Biochemist: The target is a DUF2383 domain-containing protein from Hyphomicrobiales.

Target sequence: MGDFIRCLKILHTSLVDTRIGYQQGLKDAGGTGLASLFAERIEIHGQHADAVAAQLKRMGVPTDPRGSFTGTLDRAVMKLSSLFTRLDEKFLPQLIGGEQRLLLHYDKAIEDCSPENADYAVLLGQRDALRQRIAEMKAQAGMSG

Starting minibinder sequence: SLDEIAHYVNEAVKSPRKARLAARILSDPIDEFEERLKDPELSDDNRAELRHDIRVLRRLRRKLRQ

A model of the two together, with the target as the first chain:
């Protein structure tokens, strides 16, 4: 299943990029109302990335803990933008968009995964947790508007 | 994207303080990409992409340091 492995690699890269992005955001947003959200997302995406990396390792597929080139550039953009704006709750729509892109990668990986695979349940659980958290973030953003 | 970075660089050059901070910020992706170029298993396409990105980022950093 070359498509499953490819989807899983994309998912792992997206989890790594997202975690690193939140790590950078926490450094820049210290003392704001988003610090607790960022710390939580760092921990959760780290745990989820580690589980997906373990799946790939069992398949003999190497992973890159550094993330993608695009992820590196996107983090530089965020850090540059912070020179002109504060990282506060007005940033929630951008964060939600990133989490929604991650959800699409889960969907693609799950589509190609056999339901009898032990990793299937892990991916479903991670996607369900992500769906719930996106709904909570959207509710928080709507309360601000 | 490199276009978004260029946009913020063009704004940051208007303030000496922001220009110094932005130059420091650009050093991180430059250093990371230079380190990635040491990977012998990099594809030719990825190597060319990194070299291009480094060239652009270094040009923007030089602009900030003027």
């Amino acid at each position: 299943m070359g498509d499953f492995i490819r989807c899983l690699k994309i998912l792992h890269t997206s989890l790594v990029d997202t975690r690193i992005g939140y790590q950078q955001g926490l450094k820049d947003a210290g003392g704001t109302g988003l610090a607790s959200l960022f710390a939580e997302r760092i921990e959760i995406h780290g745990q989820h990335a580690d589980a997906v990396a373990a799946q790939l390792k069992r398949m003999g597929v190497p992973t890159d803990p550094r993330g993608s080139f695009t992820g590196t550039l996107d983090r530089a953009v965020m850090k540059l933008s912070s020179l002109f704006t504060r990282l506060d709750e007005k940033f929630l729509p951008q964060l939600i968009g990133g989490e929604q892109r991650l959800l699409l990668h889960y969907d693609k990986a799950i589509e190609d995964c056999s339901p009898e695979n032990a990793d299937y349940a892990v991916l479903l659980g991670q996607r369900d947790a992500l769906r719930q958290r996106i709904a909570e973030m959207k509710a928080q953003a709507g309360m601000s508007g | 994207s490199l276009d978004e970075i260029a946009h913020y660089v063009n704004e940051a050059v208007k303030s000496p303080r922001k220009a110094r901070l932005a130059a420091r910020i650009l050093s991180d992706p430059i250093d990371e990409f230079e380190e990635r170029l040491k990977d012998p298993e990099l594809s030719d396409d990825n190597r060319a992409e990194l070299r291009h990105d480094i060239r652009v980022l270094r040009r923007l950093r030089r602009k900030l340091r003027q």

Structural biologist: All the structures and binding effects here are computed predictions, with no experimental measurement behind them.

Biochemist: The first step is E41D in the binder. What happens?

Structural biologist: It ranks about the same as the starting design, our baseline. The substitution shortens an acidic loop side chain, and neither version keeps a contact with the target. It is not carried forward.

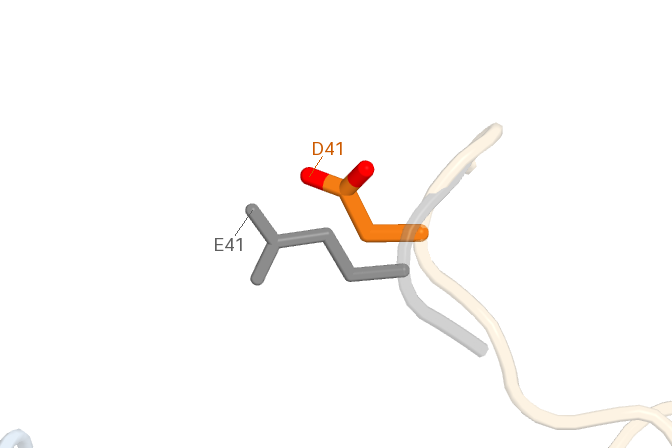
Binder substitution E41D, with the old side chain gray and the new one orange; target residues, otherwise blue, are too distant to appear. Here and below, any dashes link polar atoms that lie close in one sampled model; the discussion ignores those that don't recur across predictions.

Biochemist: What about A12P/R36K?

Structural biologist: Predicted binding is weaker, so both are dropped. In binder helix 2, R36 forms a salt bridge with target D64, hydrogen-bonds to the backbone of R66 and G67, and lies against R66 and F69. Lysine keeps the charge but only the F69 contact. Proline loses alanine's faint touch on target F84 and may distort helix 1. Other contacts shift too, and either substitution could be responsible.

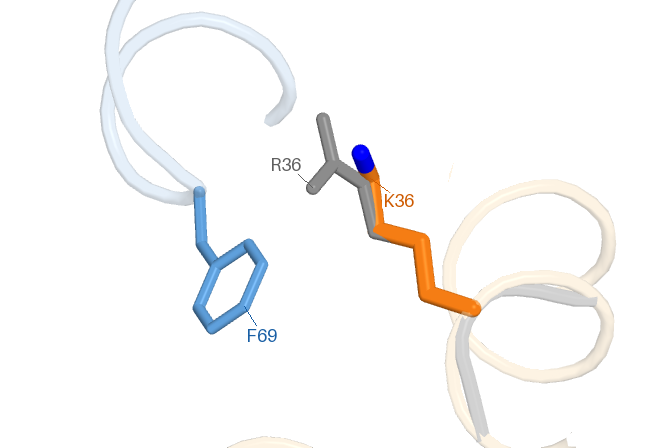
R36K beside target F69, with the old binder laid onto the new pose.

Biochemist: And E41D/L42I?

Structural biologist: The ranking hardly moves, and the baseline stays. Neither loop position engages the target steadily, before or after. Binder L57 picks up a contact with target L73, without evident benefit.

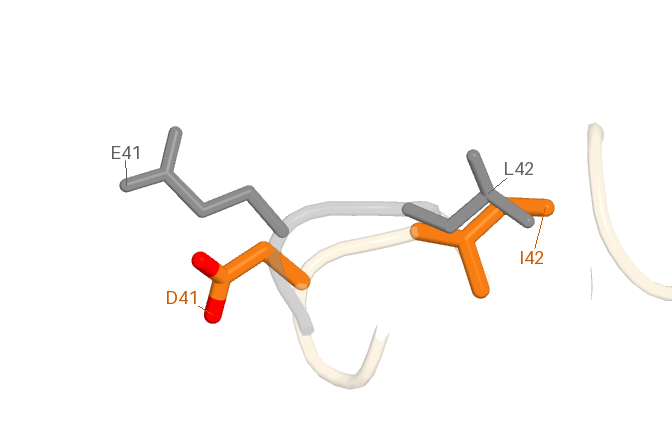
L42I and E41D, with no target residue near enough to draw.

Biochemist: How does S1P/E11R/L42H/N46Q fare?

Structural biologist: The modelled interface improves, and all four enter the baseline. At the binder's N terminus, serine only grazes target D74 and V77, whereas proline sets its ring against T70 and L73. H42 reaches target F69 from the loop, which leucine did not steadily do. R11 and Q46 keep their predecessors' contacts with target F84 and F69, respectively, and binder L57 meets target L73. Better coverage of hydrophobic surface is a plausible reason, but no single substitution can take the credit.

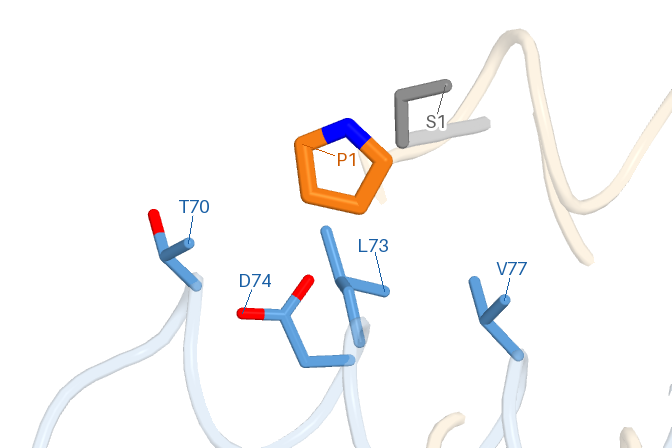
S1P with target T70, L73, D74 and V77.

Biochemist: What does D53Y do?

Structural biologist: It makes predicted binding stronger and is kept. The aspartate in binder helix 3 scarcely reaches target L73, while tyrosine rests against both L73 and F69. An aromatic ring probably suits these nonpolar neighbours better than a short, charged group that prefers water. Here the gain belongs to one substitution.

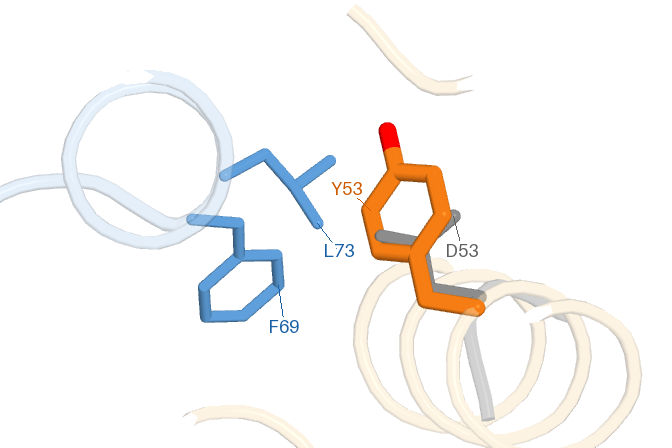
D53Y with target F69 and L73.

Biochemist: Next is L21E. How does it compare?

Structural biologist: It ranks about level with the baseline and is not adopted. Both side chains contact target L83 from helix 2, so glutamate's methylene groups may stand in for leucine. Binder P1 loses its contact with target T70 at no apparent cost.

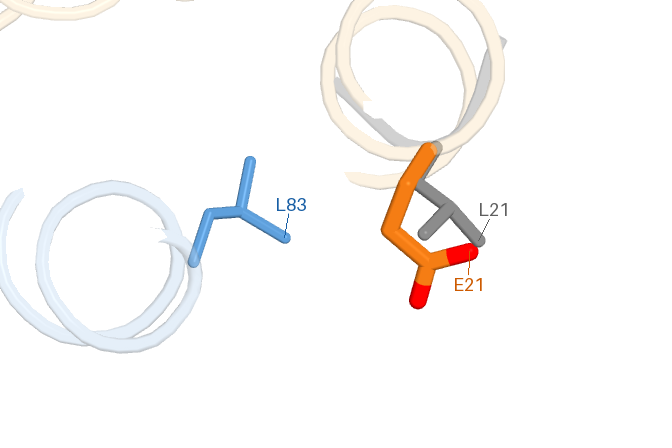
L21E beside target L83.

Biochemist: What comes of I5F/L26F/P29H/D39W?

Structural biologist: The modelled interface deteriorates sharply, and the set is discarded. Binder F5 adds target A76 to isoleucine's contacts, while F26 and H29 turn glancing approaches into packing with target L80 and A76. Binder R36 also gains a hydrogen bond to target T72. However, W39 trades the loop's salt bridge with target R66 for contact with D64, and binder D28 loses its salt bridge to target K79. Lost charge pairs or crowding may outweigh the extra packing, though the causes cannot be separated.

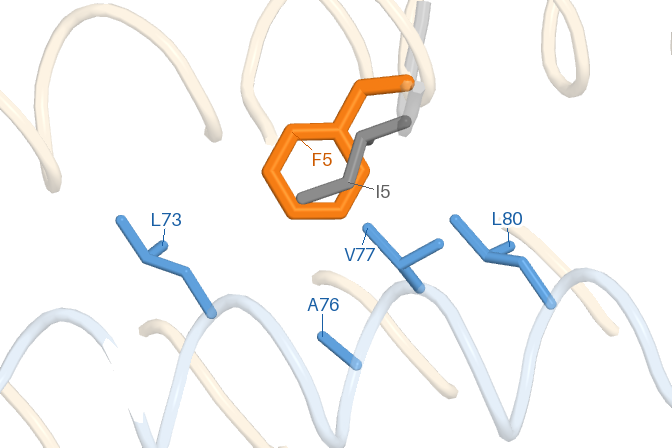
I5F among target L73, A76, V77 and L80.

Biochemist: And V13A/A22E?

Structural biologist: This pair ranks better and becomes part of the baseline. Position 13 in helix 1 has no lasting target contact with either side chain. In helix 2, alanine 22 only brushes target L80 and L83, while glutamate lies against both, presumably using its nonpolar stem. Binder I5 meanwhile loses contact with target L73. The longer reach at 22 could explain the gain, but an indirect effect of V13A remains possible.

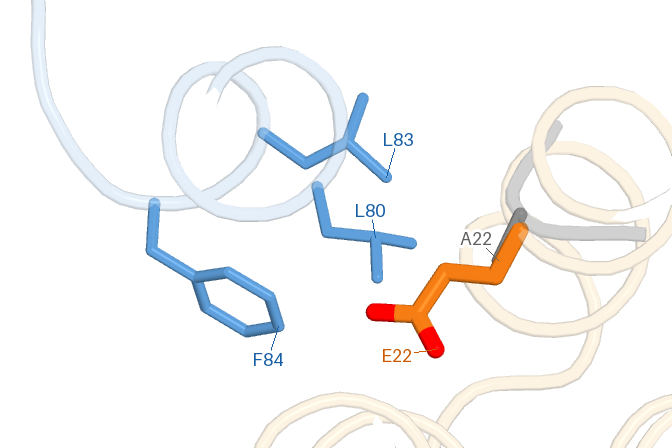
A22E with target L80, L83 and F84.

Biochemist: What is the result for K18R/F33W?

Structural biologist: Weaker predicted binding, so neither stays. Binder F33, in helix 2, sits against target F69, T72 and L73; tryptophan loses F69, perhaps because its larger ring fits differently. R18 retains lysine's contact with target F84, but binder R11 loses its own, and binder E22 comes away from target L83. Either substitution could contribute.

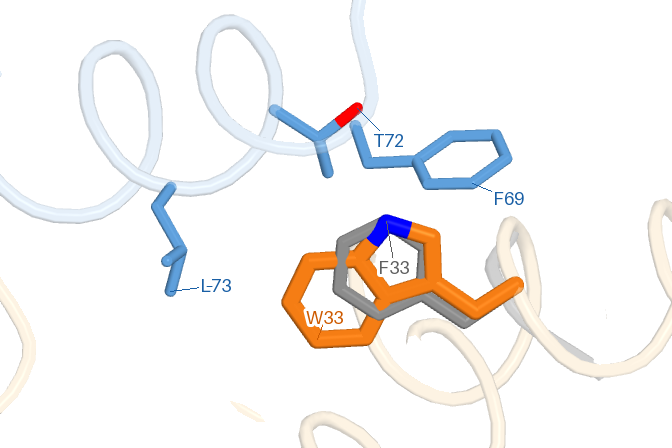
F33W with target F69, T72 and L73.

Biochemist: How about E22A/P40D?

Structural biologist: It ranks worse and is set aside. Back at alanine, position 22 hardly reaches target L80 and L83, and renewed contacts of binder I5 with target L73 and binder Y8 with target V77 do not compensate. That supports a role for E22. Still, although position 40 makes no stable target contact, replacing its proline could loosen the loop.

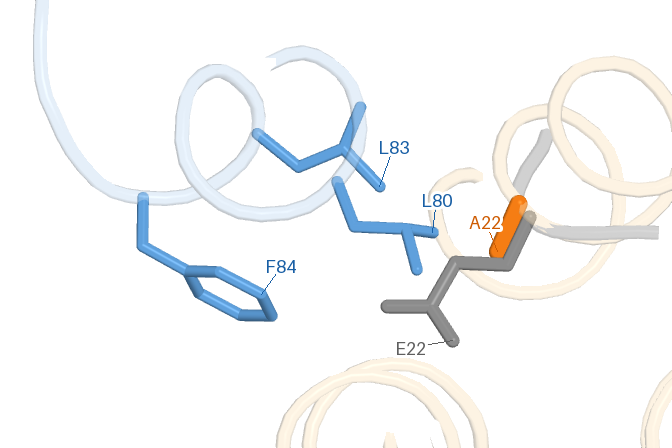
E22A with target L80, L83 and F84.

Biochemist: Where does R11Y/R36Q land?

Structural biologist: The modelled interface deteriorates, leaving the baseline as it is. Y11 contacts target F84, as arginine does. Q36 stays against target R66 and F69 but lacks the salt bridge to D64 and the hydrogen bonds to the R66 and G67 backbone. Those polar losses are the likelier cause.

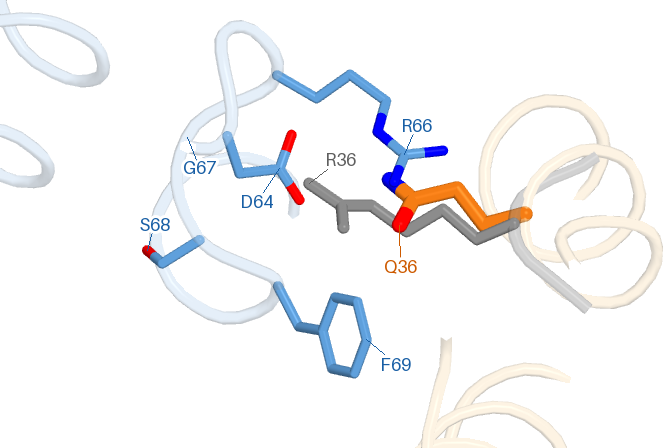
R36Q with target D64, R66, G67, S68 and F69.

Biochemist: And R36Q alone?

Structural biologist: Predicted binding is far weaker, so R36 stays. The same polar bonds disappear, and binder E32 also loses its hydrogen bond and packing with target T72. Arginine's guanidinium group can pair with an acid while donating hydrogen bonds to backbone carbonyls, which seems to suit this target loop despite the nearby positive R66. Neither glutamine nor lysine reproduces that. The milder decline in the previous step suggests that Y11 partly cushions the loss, though it says little about Y11 alongside R36.

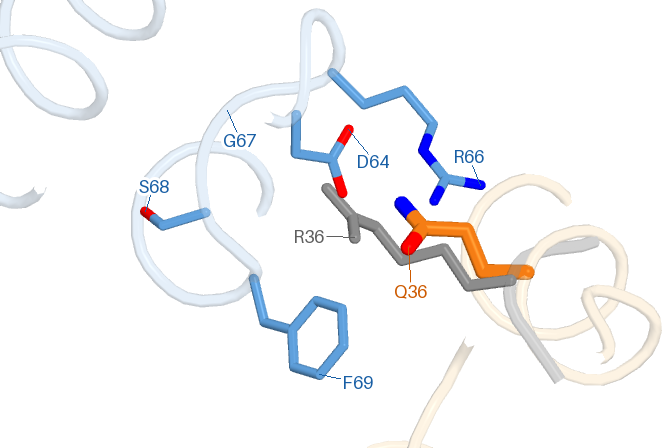
R36Q beside target D64, R66, G67, S68 and F69.

Biochemist: What happens with L21K/D28A?

Structural biologist: Predicted binding is essentially unchanged, and the baseline holds. K21 contacts target L83, as leucine and glutamate do, so that position seems indifferent to charge. A28 gives up the salt bridge from helix 2 to target K79. That pair appears dispensable here, possibly because water competes for both charges.

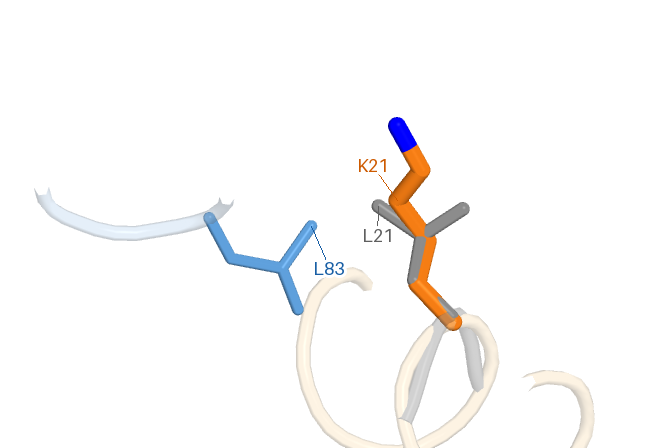
L21K beside target L83.

Biochemist: Then L2Y/Y8F/R36Q/E49D?

Structural biologist: It ranks far worse, and none is retained. Q36 again lacks arginine's polar bonds and now loses target F69 too, while binder E32 stops packing against target T72. In helix 1, Y2 only skims target L73, where leucine makes proper contact. F8 preserves the contacts with target L80, S81 and F84, and D49 still meets target F69. Since R36Q alone causes a large decline, the other three cannot be judged from this step.

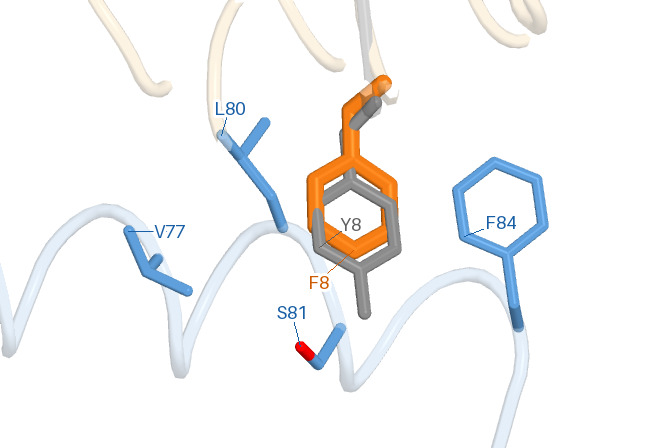
Y8F with target V77, L80, S81 and F84.

Biochemist: What about E4D/D28S/F33R/E49D?

Structural biologist: Predicted binding is much weaker, and the variant is rejected. It cannot be placed reliably on the target, so its contacts are unknown. In the baseline, binder E4 meets target V77, D28 pairs with target K79, and E49 meets target F69. My main suspect is F33R, which puts a charge where a ring lies against target F69, T72 and L73, but that is an inference.

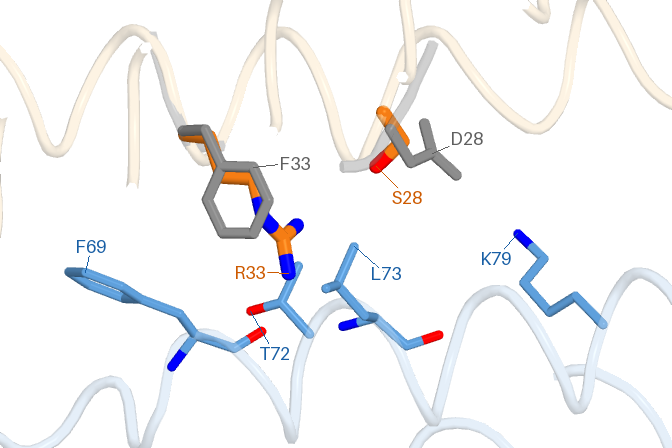
F33R and D28S with target F69, T72, L73 and K79, the variant laid onto the earlier design's pose.

Biochemist: How does R11Q/E49D do?

Structural biologist: The modelled interface is about as good as before, so the baseline stands. Q11 still touches target F84, and the shorter D49 still reaches target F69 from helix 3. Neither contact appears to need one exact side chain.

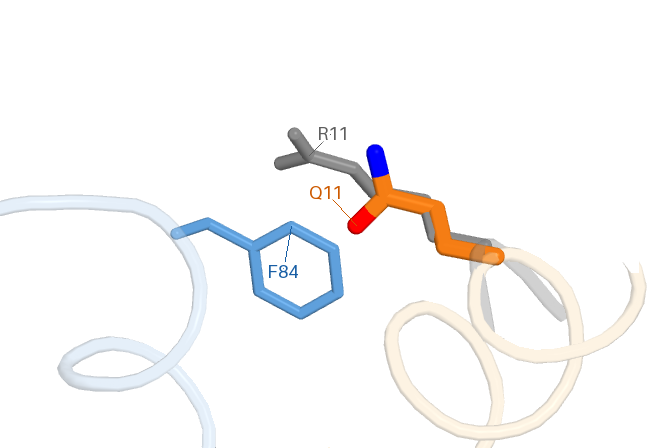
R11Q beside target F84.

Biochemist: And R36D/L50K?

Structural biologist: That ranks far worse and is dropped. No dependable pose emerges, so I can reason only from the old contacts. Aspartate would put a negative charge where arginine pairs with the negative target D64, and lysine would bring a charge where L50, in helix 3, lies against target F69. Either could be damaging.

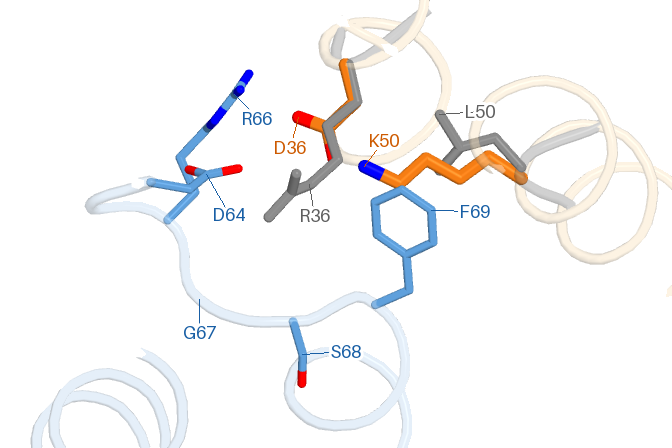
R36D and L50K with target D64, R66, G67, S68 and F69, the variant laid onto the earlier design's pose.

Biochemist: What does E4N change?

Structural biologist: Very little in predicted binding, and E4 remains. Asparagine keeps the contact between helix 1 and target V77, suggesting that a negative charge is unnecessary there.

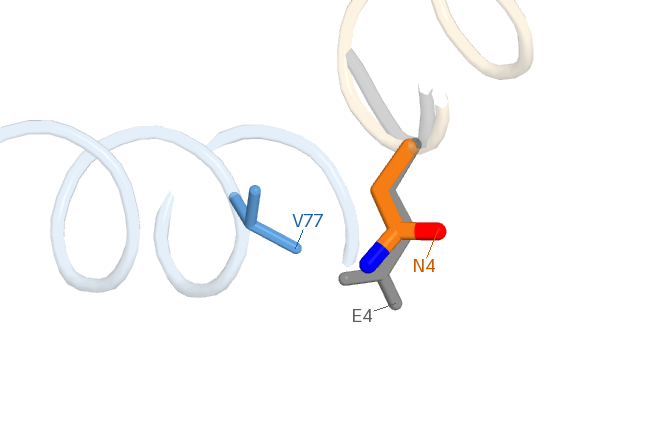
E4N beside target V77.

Biochemist: How does Y53T compare?

Structural biologist: The modelled interface deteriorates, so tyrosine is retained. Threonine touches target L73 but no longer F69. Together with the original aspartate, this suggests that position 53 benefits from a side chain large enough to span both.

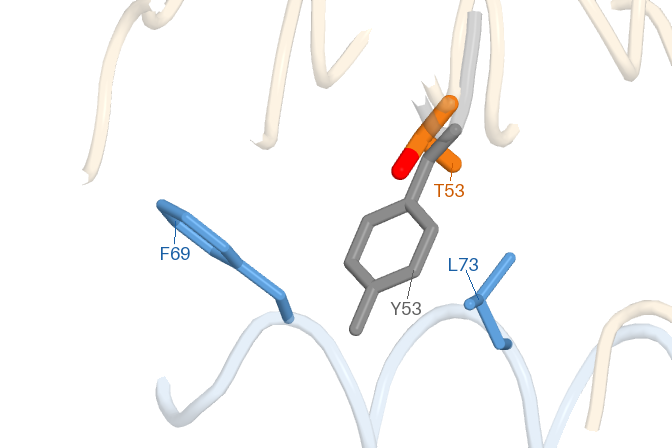
Y53T with target F69 and L73.

Biochemist: Which design is best overall?

Structural biologist: The one carrying S1P/E11R/V13A/A22E/L42H/N46Q/D53Y. It ranks far better than the start, and its interface is predicted with confidence.

Final sequence: PLDEIAHYVNRAAKSPRKARLEARILSDPIDEFEERLKDPEHSDDQRAELRHYIRVLRRLRRKLRQ

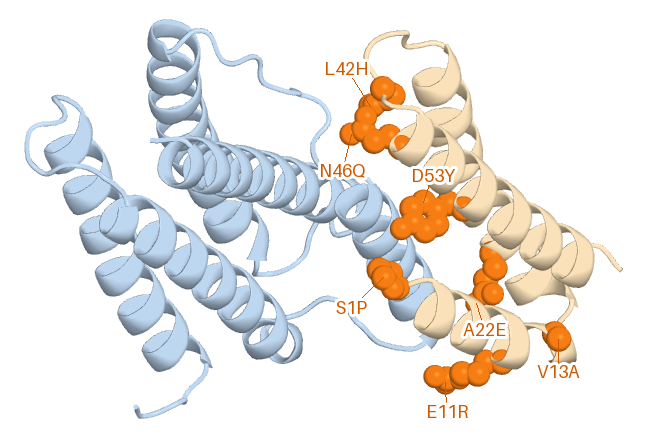
The whole final complex, with the target pale blue, the binder pale orange and side chains that differ from the start as orange spheres.

Biochemist: So what does this target want from a binder?

Structural biologist: The predictions favor nonpolar coverage of its helical surface, from F69 and L73 through V77 and L80 to L83 and F84, plus a polar anchor at the neighbouring loop. The clearest preferences are arginine at binder position 36, bonding to target D64 and the R66 and G67 backbone, and tyrosine at 53, spanning target F69 and L73.

Less directly, because they changed in combination, the predictions favor binder F33 and L50 against target F69, and a side chain at 22 long enough to reach target L80 and L83. Binder P1 and H42 extend the coverage, I5, Y8 and I25 surround target L80, and binder D39 pairs with target R66, though their individual worth is unresolved. Binder positions 4, 11, 21, 28 and 49 each tolerate some change.

The predictions argue against replacing R36, even with lysine, and against shrinking Y53. They also suggest avoiding charges at 33 or 50, tryptophan at 33, and several bulky additions at once, which can add contacts and still weaken predicted binding.